Reading a nanobody interface with an Ancylobacter DUF2630 protein

The starting design is a nanobody that sets all three CDR loops against a largely helical face of a DUF2630 domain-containing protein from Ancylobacter.

Target: MPKDRTMTDNPNLTDLLSELEAALEDHSYALHTARRPSLTLEDRLAIVRASRETWQRLVVARRALDEAVGVVC

Starting nanobody: DVQLVESGGGLVQPGGSLRLSCAASGRASLLYAMGWFRQAPGKEREFVVAIDRFGRTKDAVSLEGRFTISRDNAKNTVYLQINSLRPEDTAVYYCASQFGPRSGLPYTVESMDYWGQGTLVTVSS

Backbone model:
Amino acid sequence: MPKDRTMTDNPNLTDLLSELEAALEDHSYALHTARRPSLTLEDRLAIVRASRETWQRLVVARRALDEAVGVVC
Amino acid sequence: DVQLVESGGGLVQPGGSLRLSCAASGRASLLYAMGWFRQAPGKEREFVVAIDRFGRTKDAVSLEGRFTISRDNAKNTVYLQINSLRPEDTAVYYCASQFGPRSGLPYTVESMDYWGQGTLVTVSS
């Protein structure tokens, strides 16, 4: 469903970009923290688990953006 | 091994303002997010507001922006500013924190890893 600029605005694109940025920030934090040498095993496992959630959020955010852009292109 | 200590509670008049503090100690530099919950007598503990390490804030929609969180990273401390106090704001206010990010509905009682002991706020005329 491509959109002409004269037909509608596109606030959805800004929201999709913001969500992707948030997902990238959270995933990067999880990976960076999981690599710290001073973590206990318990803490490392907890942050590794969190990184699975941040990865899924990132995948969903990327797909939503691709679908919005692919429809236009 | 994180300890959270709230302070600043007390008795205030309706329409007034109050600032609560929550100081984190121990391995507090590893915390992802900190925030506030409250529990009124006879009610369930409910989310109020939180801030993450990137400065992103979230507040409960029902509180109409009267509750503002801020953070002092040098002190590992967050502050809750409560404005336009109403009698229904009377509650024990709890500081809570998360070790890592959560997706979905990230600020629930079940998603918080550490809790303070609470500070009482009483709003009465």
């Amino acid at each position: 469903m491509p959109k002409d600029r004269t037909m509608t605005d596109n606030p959805n694109l800004t929201d999709l970009l913001s969500e992707l940025e948030a997902a990238l920030e959270d995933h990067s934090y999880a990976l960076h923290t999981a690599r710290r040498p001073s973590l206990t095993l318990e803490d490392r496992l907890a942050i590794v688990r969190a990184s699975r959630e941040t990865w899924q959020r990132l995948v969903v955010a990327r797909r939503a953006l691709d679908e919005a852009v692919g429809v236009v292109c | 091994d994180v300890q959270l200590v709230e302070s600043g509670g007390g008795l205030v008049q309706p329409g007034g303002s109050l600032r609560l503090s929550c100081a984190a100690s121990g391995r507090a530099s590893l915390l992802y997010a900190m925030g506030w919950f409250r529990q009124a007598p006879g009610k369930e503990r409910e989310f109020v507001v939180a801030i993450d390490r990137f400065g992103r804030t979230k507040d409960a929609v029902s509180l109409e922006g009267r509750f503002t969180i801020s953070r002092d990273n040098a002190k590992n401390t967050v502050y809750l500013q409560i404005n336009s106090l109403r009698p229904e704001d009377t509650a024990v206010y709890y500081c809570a924190s998360q070790f890592g990010p959560r997706s979905g509905l990230p600020y629930t009682v079940e998603s918080m890893d550490y809790w303070g002991q609470g500070t009482l706020v009483t709003v009465s005329s």

Numbering runs sequentially along each chain, without an antibody scheme. The binder's CDR1 reaches the target loop around R36 and L39, CDR2 faces target E25, D26 and Y29, and CDR3 lies across target I47 and T54. All structures and binding effects here are computed and would need testing in the laboratory. Every mutation is in the binder, and each mutant is compared with the parent, the best design so far.

1. Binder L30 packs against target R36 and L39, F54 rests on target E25 and Y29, R56 forms salt bridges with target E25 and D26, and S103's backbone hydrogen-bonds to target E53. Are L30W, F54V, R56N and S103Y together likely to harm binding? Prediction: yes, severely. No reliable pose emerges. Removing a positive charge and an aromatic ring beside an acidic helix is a plausible cause, though four simultaneous mutations leave the blame unassigned.

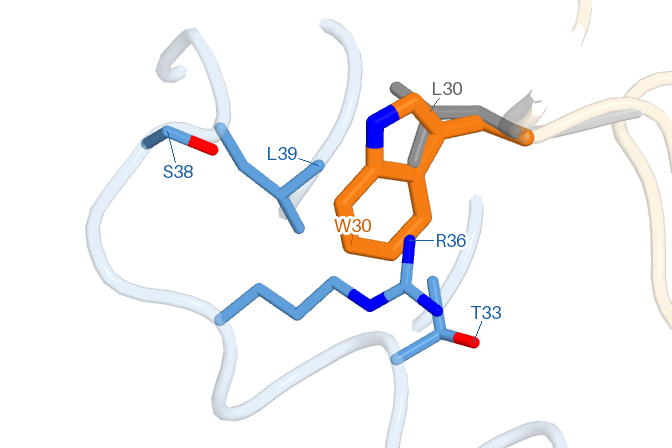
L30W laid onto the parent's pose near target R36 and L39, with the old side chain gray, the new one orange and target residues blue. Throughout, dashed lines are the polar contacts of just the one model drawn; a bond that most other predictions lack is treated as absent in the text.

2. Binder D52 sits near the like-charged target D26, G100 grazes target I47, and T108 and M112 make no lasting contact. How do D52N, G100P, T108S and M112F affect affinity? Prediction: no discernible effect, so the parent stays. The charge clash disappears and P100 packs against target A46, I47 and A50. However, binder R56 and P101 both lose contact with target D26, so gains and losses may cancel.

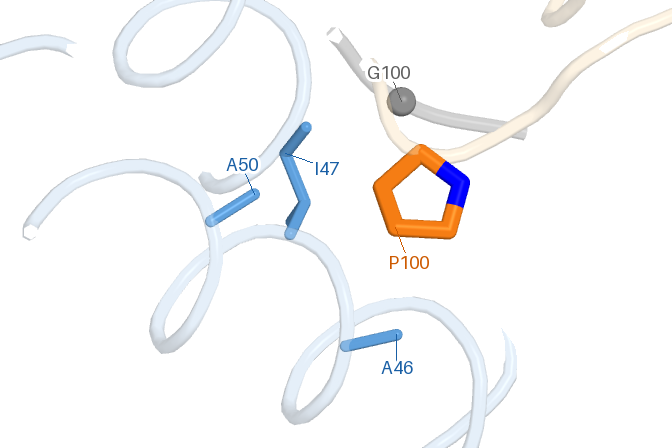
G100P beside target A46, I47 and A50.

3. Binder Y32 hydrogen-bonds to target D26 and leans on target Y29. G100 brushes target I47, while P101 nestles among target D26, Y29 and T54. Does binding rise after Y32F, G100R and P101L? Prediction: no, it falls sharply. The complex cannot be modelled with confidence. Phenylalanine lacks the hydrogen-bonding hydroxyl, and the larger CDR3 side chains may crowd the helices.

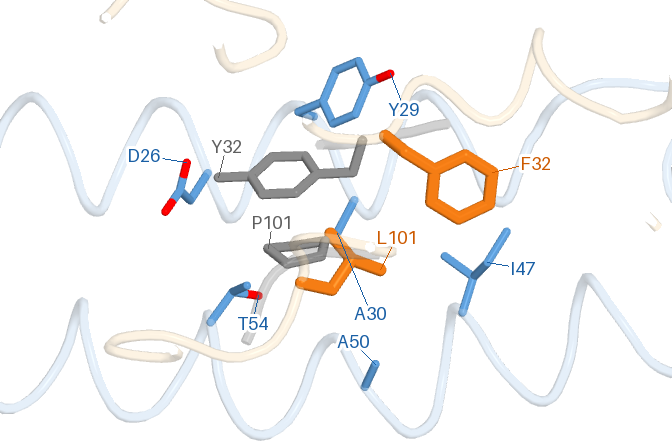
P101L and Y32F near target D26, Y29 and T54.

4. Binder R53 lies against target Y29, P101 touches target D26, Y29 and T54, and S103's backbone bonds to target E53. Should R53G, P101N and S103N be avoided? Prediction: yes, binding drops. The pose becomes uncertain. Glycine offers no side chain to pack, and replacing proline may loosen CDR3.

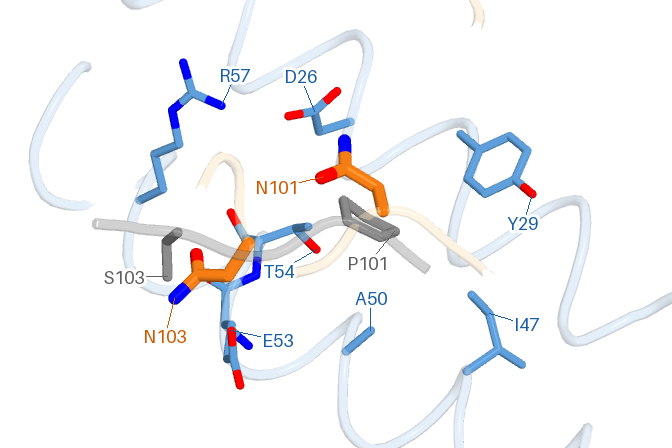
P101N and S103N laid onto the parent's pose near target Y29, E53 and T54.

5. Binder R27 forms a salt bridge with target D43, F99 covers target D43, A46 and I47, and S103 bonds to target E53. Is binding worse or better with R27L, F99V and S103N? Prediction: much worse. No dependable pose is found. Leucine cannot pair with an acid and valine covers less than phenylalanine, so the hold around target D43 probably weakens on both sides.

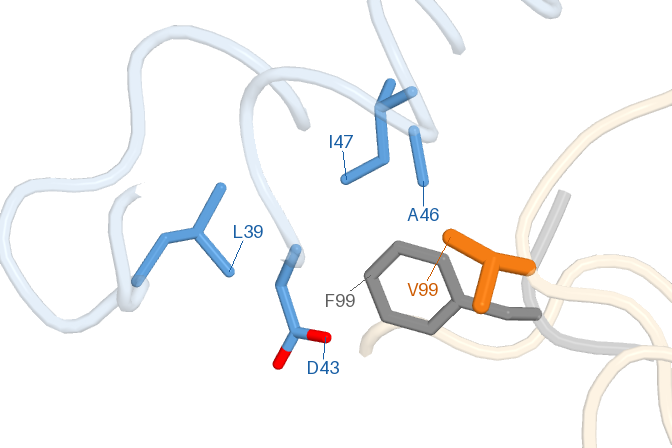
F99V near target D43, A46 and I47.

6. Binder Y32 and F54 both touch target Y29, with Y32 also bonding to target D26, while F99 rests on target A46 and I47. Are Y32Q, F54Y and F99P likely to be harmful? Prediction: yes, very. The model gives no trustworthy placement. Losing the rings at binder 32 and 99 seems a likelier cause than the added hydroxyl at 54, but this mutant cannot separate them.

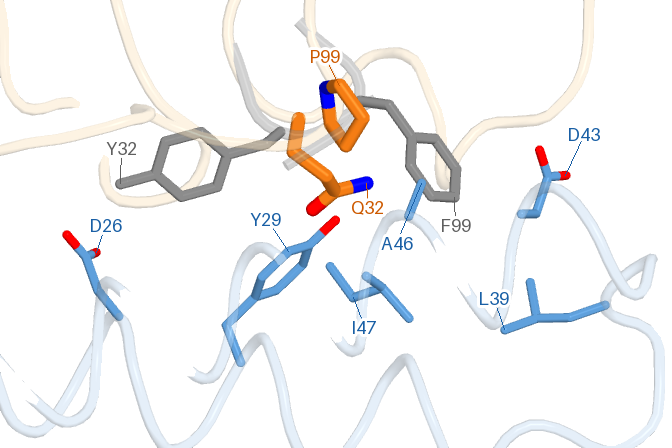
F99P and Y32Q laid onto the parent's pose near target D26, Y29 and I47.

7. Binder R53 packs against target Y29, Q98 has no stable contact, G100 skims target I47, and S103 bonds to target E53. What do R53F, Q98R, G100V and S103A do to affinity? Prediction: affinity increases, and this mutant becomes the parent. F53 keeps the contact with target Y29, V100 packs against target I47 and A50, and A103 meets target R57. R98 makes no lasting contact, but the unchanged binder R102 gains a salt bridge with target E53. Better nonpolar coverage may explain the gain, although no single mutation can claim it.

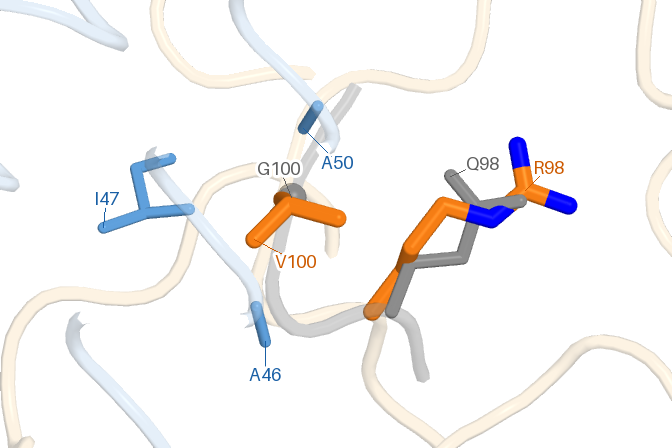
G100V and Q98R, with target A46, I47 and A50.

8. Binder Y32 bonds to target D26, V100 sits on target I47 and A50, and R102 pairs with target E53. Does binding rise after Y32K, V100T and R102Y? Prediction: no, it falls steeply. The pose is unresolved. Lysine could in principle pair with target D26, but cannot reproduce a ring's packing against target Y29. Threonine also brings a hydroxyl to a nonpolar patch.

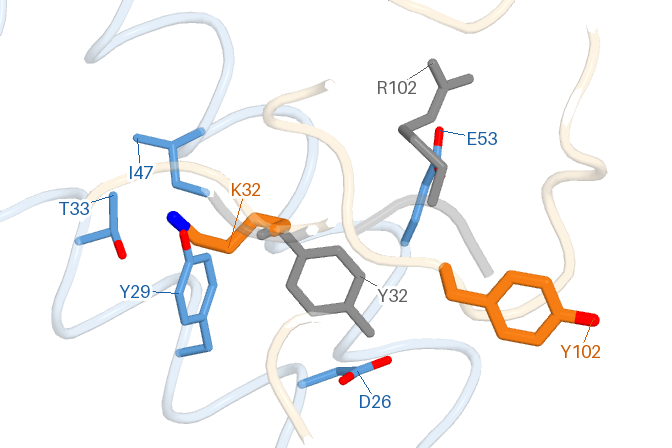
R102Y and Y32K laid onto the parent's pose near target D26, Y29 and E53.

9. Binder L31 only grazes target Y29. Should L31V be avoided? Prediction: no, it boosts binding, and it is carried forward. V31 touches target Y29 just as lightly, so the contacts do not explain the gain. The shorter, branched side chain might help set the shape of CDR1.

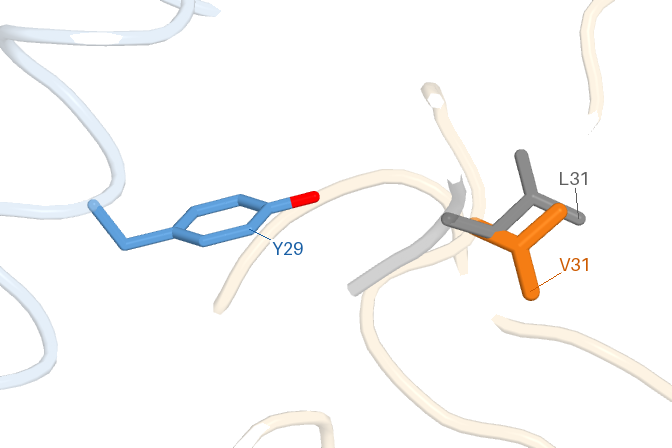
L31V beside target Y29.

10. Binder S29 hydrogen-bonds to target R36. Is binding worse or better with S29E? Prediction: neither, and the parent stays. E29 packs against target R36 without forming a salt bridge, apparently trading one modest contact for another. Nearby opposite charges do not guarantee an ion pair.

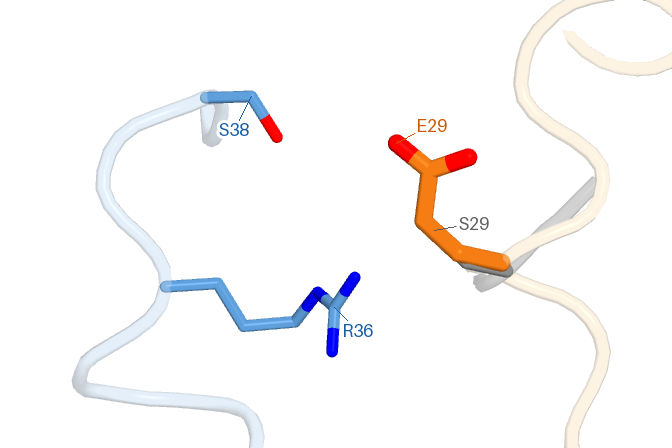
S29E beside target R36 and S38.

11. Binder S29 bonds to target R36, R102 pairs with target E53, and T108 has no steady partner. Are S29E, R102Q and T108S likely to be harmful? Prediction: no, likely neutral, and they are not kept. E29 again rests on target R36, while Q102 gives up the salt bridge and just brushes target R57. That bridge therefore looks dispensable, though a new hydrogen bond from binder R27 to the backbone of target S38 may compensate.

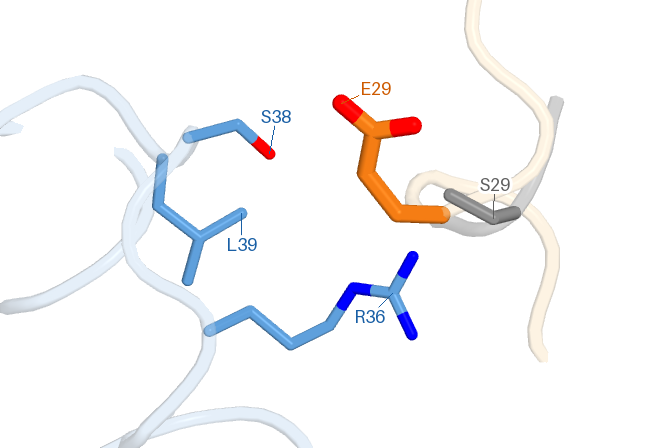
S29E near target R36, S38 and L39.

12. Binder R27 packs against target D43 and forms a salt bridge with it. How does R27K affect affinity? Prediction: no discernible effect, so arginine stays. K27 preserves the bridge with less packing, suggesting that either positive side chain can serve here.

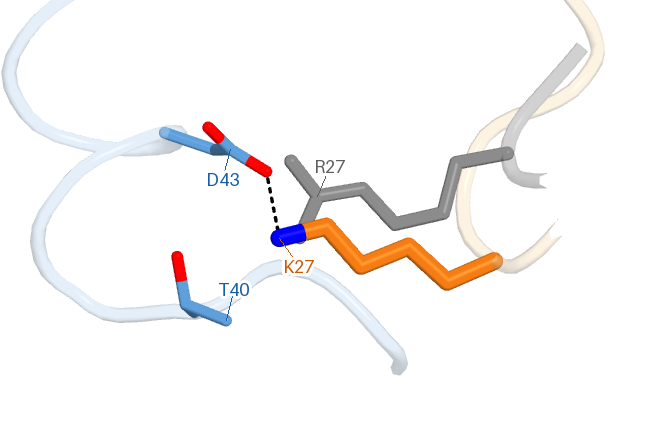
R27K near target T40 and D43.

13. Binder S29 bonds to target R36, whereas L105 and S111 in CDR3 make no lasting contact. Does binding rise after S29E, L105G and S111E? Prediction: yes, it rises, giving a new parent. E29 lightly touches target Y29, R36 and S38, and neither G105 nor E111 engages the target. Binder F99 gains contact with target T33, while R102 loses its salt bridge. Since S29E alone is neutral, the CDR3 mutations probably contribute, perhaps by altering the loop's shape.

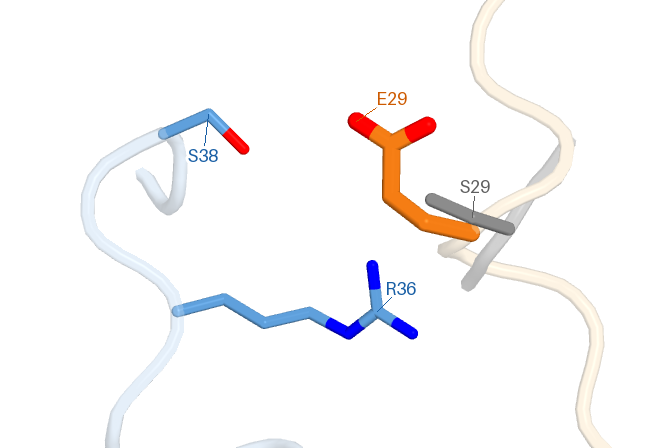
S29E near target R36 and S38.

14. Binder R27 now bonds to the backbone of target S38 as well as pairing with target D43. L30 skims target L39 and D43, and F53 rests on target Y29. Should R27G, L30F and F53W be avoided? Prediction: yes, binding drops. F30 packs against target L39 and W53 remains on target Y29, but G27 holds nothing. The larger rings apparently cannot make up for the lost polar contacts.

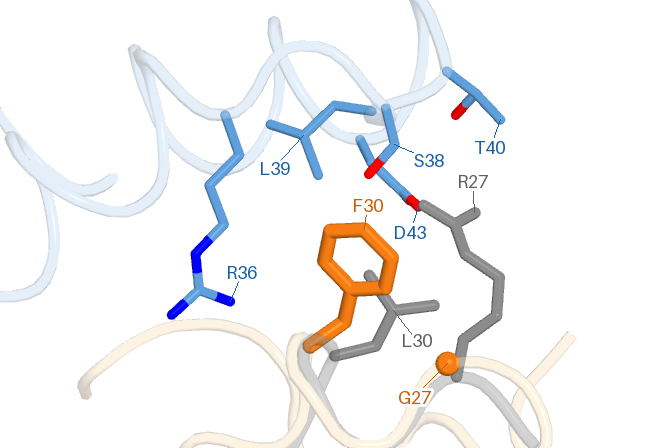
L30F and R27G near target S38, L39 and D43.

15. Binder L30 grazes target L39, R56 pairs with target E25 and D26, F99 covers target T33, D43 and I47, and V100 touches target I47 and A50. Is binding worse or better with L30H, R56Y, F99Y and V100Y? Prediction: far worse. No convincing pose remains. The acidic patch loses its positive partner, and two adjacent tyrosines may be too bulky or polar for the surface around target I47.

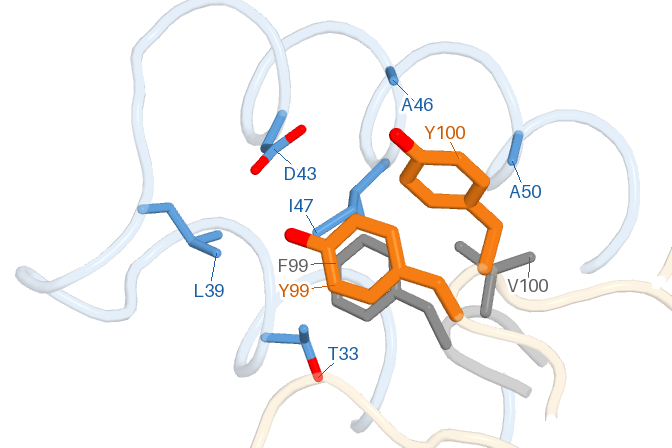
F99Y and V100Y near target T33, I47 and A50.

16. Binder F53 and F54 both lean on target Y29, and R56 pairs with target E25 and D26. Are F53D, F54L and R56N likely to be harmful? Prediction: yes, strongly. The binder has no well-defined placement. CDR2 loses two rings and becomes more negative while facing an acidic helix, so both packing and electrostatics probably suffer.

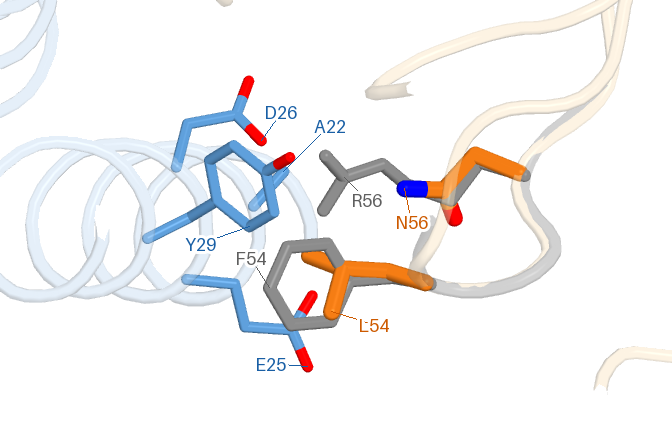
R56N and F54L laid onto the parent's pose near target E25, D26 and Y29.

17. Binder E29 brushes target R36 and S38, Y32 bonds to target D26, F53 touches target Y29, and P101 packs against target D26, Y29 and T54. What do E29Y, Y32F, F53Y and P101R do to affinity? Prediction: affinity decreases greatly. The pose shifts. The new tyrosine at binder 29 packs against target T33, R36 and L39 and bonds to target D43. Yet F32 loses the hydrogen bond to target D26, R101 makes only a backbone bond there, and binder V100 leaves target I47. New contacts at the edge seem unable to offset a disturbed center.

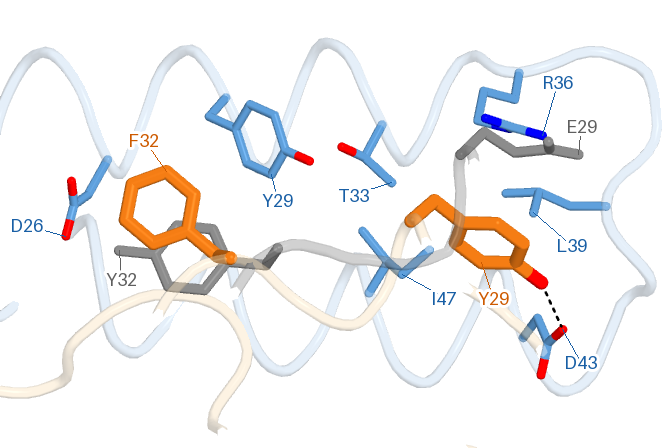
E29Y and Y32F near target D26, Y29, R36 and D43.

18. Binder E29 lies lightly against target R36, Y32 bonds to target D26, and F99 covers target T33, D43 and I47. Does binding rise after E29R, Y32F and F99I? Prediction: no, it falls a long way. The model settles on no reliable pose. Arginine may repel target R36, while the other mutations remove the hydroxyl at binder 32 and the ring at 99.

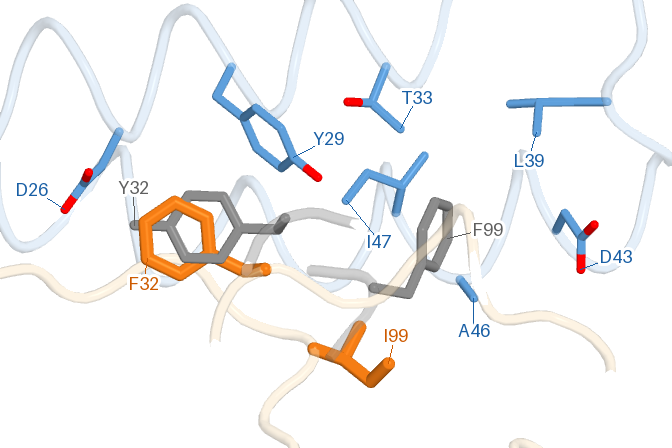
F99I and Y32F near target D26, Y29 and I47.

The best design overall is mutant 13, which carries S29E, L31V, R53F, Q98R, G100V, S103A, L105G and S111E. It is predicted to bind far better than the starting design, and its interface is modelled with confidence.

Final nanobody: DVQLVESGGGLVQPGGSLRLSCAASGRAELVYAMGWFRQAPGKEREFVVAIDFFGRTKDAVSLEGRFTISRDNAKNTVYLQINSLRPEDTAVYYCASRFVPRAGGPYTVEEMDYWGQGTLVTVSS

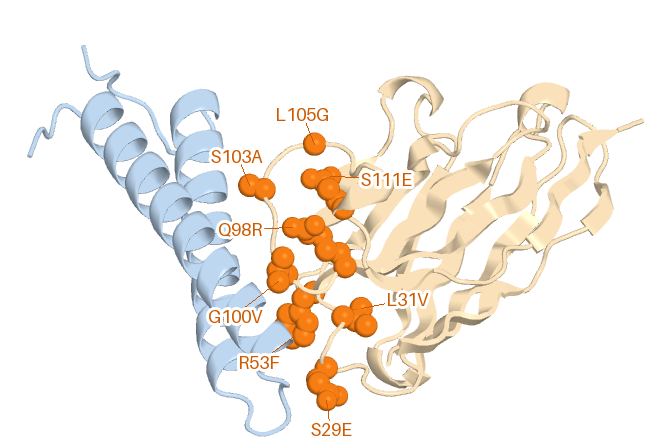
The final complex, with the target pale blue, the binder pale orange and side chains that differ from the start as orange spheres.

What does this target want from a binder? The predictions favor aromatic side chains at binder 32, 53 and 54 around target Y29, with tyrosine at 32 to hydrogen-bond to target D26. They favor positive charges facing the target's acids: R56 for E25 and D26, and arginine or lysine at 27 for D43. In CDR3 they favor phenylalanine at 99, a compact nonpolar residue such as valine at 100 for target I47 and A50, and proline at 101. Valine at binder 31 is the only predicted gain traced to one mutation.

The predictions argue against making CDR2 more acidic, stripping the charge from binder 27, or putting bulky polar residues at 100. Every mutant that replaces binder Y32, F54, R56, F99 or P101 is predicted to bind less well. Those replacements always come with other mutations, so the importance of each position remains an inference.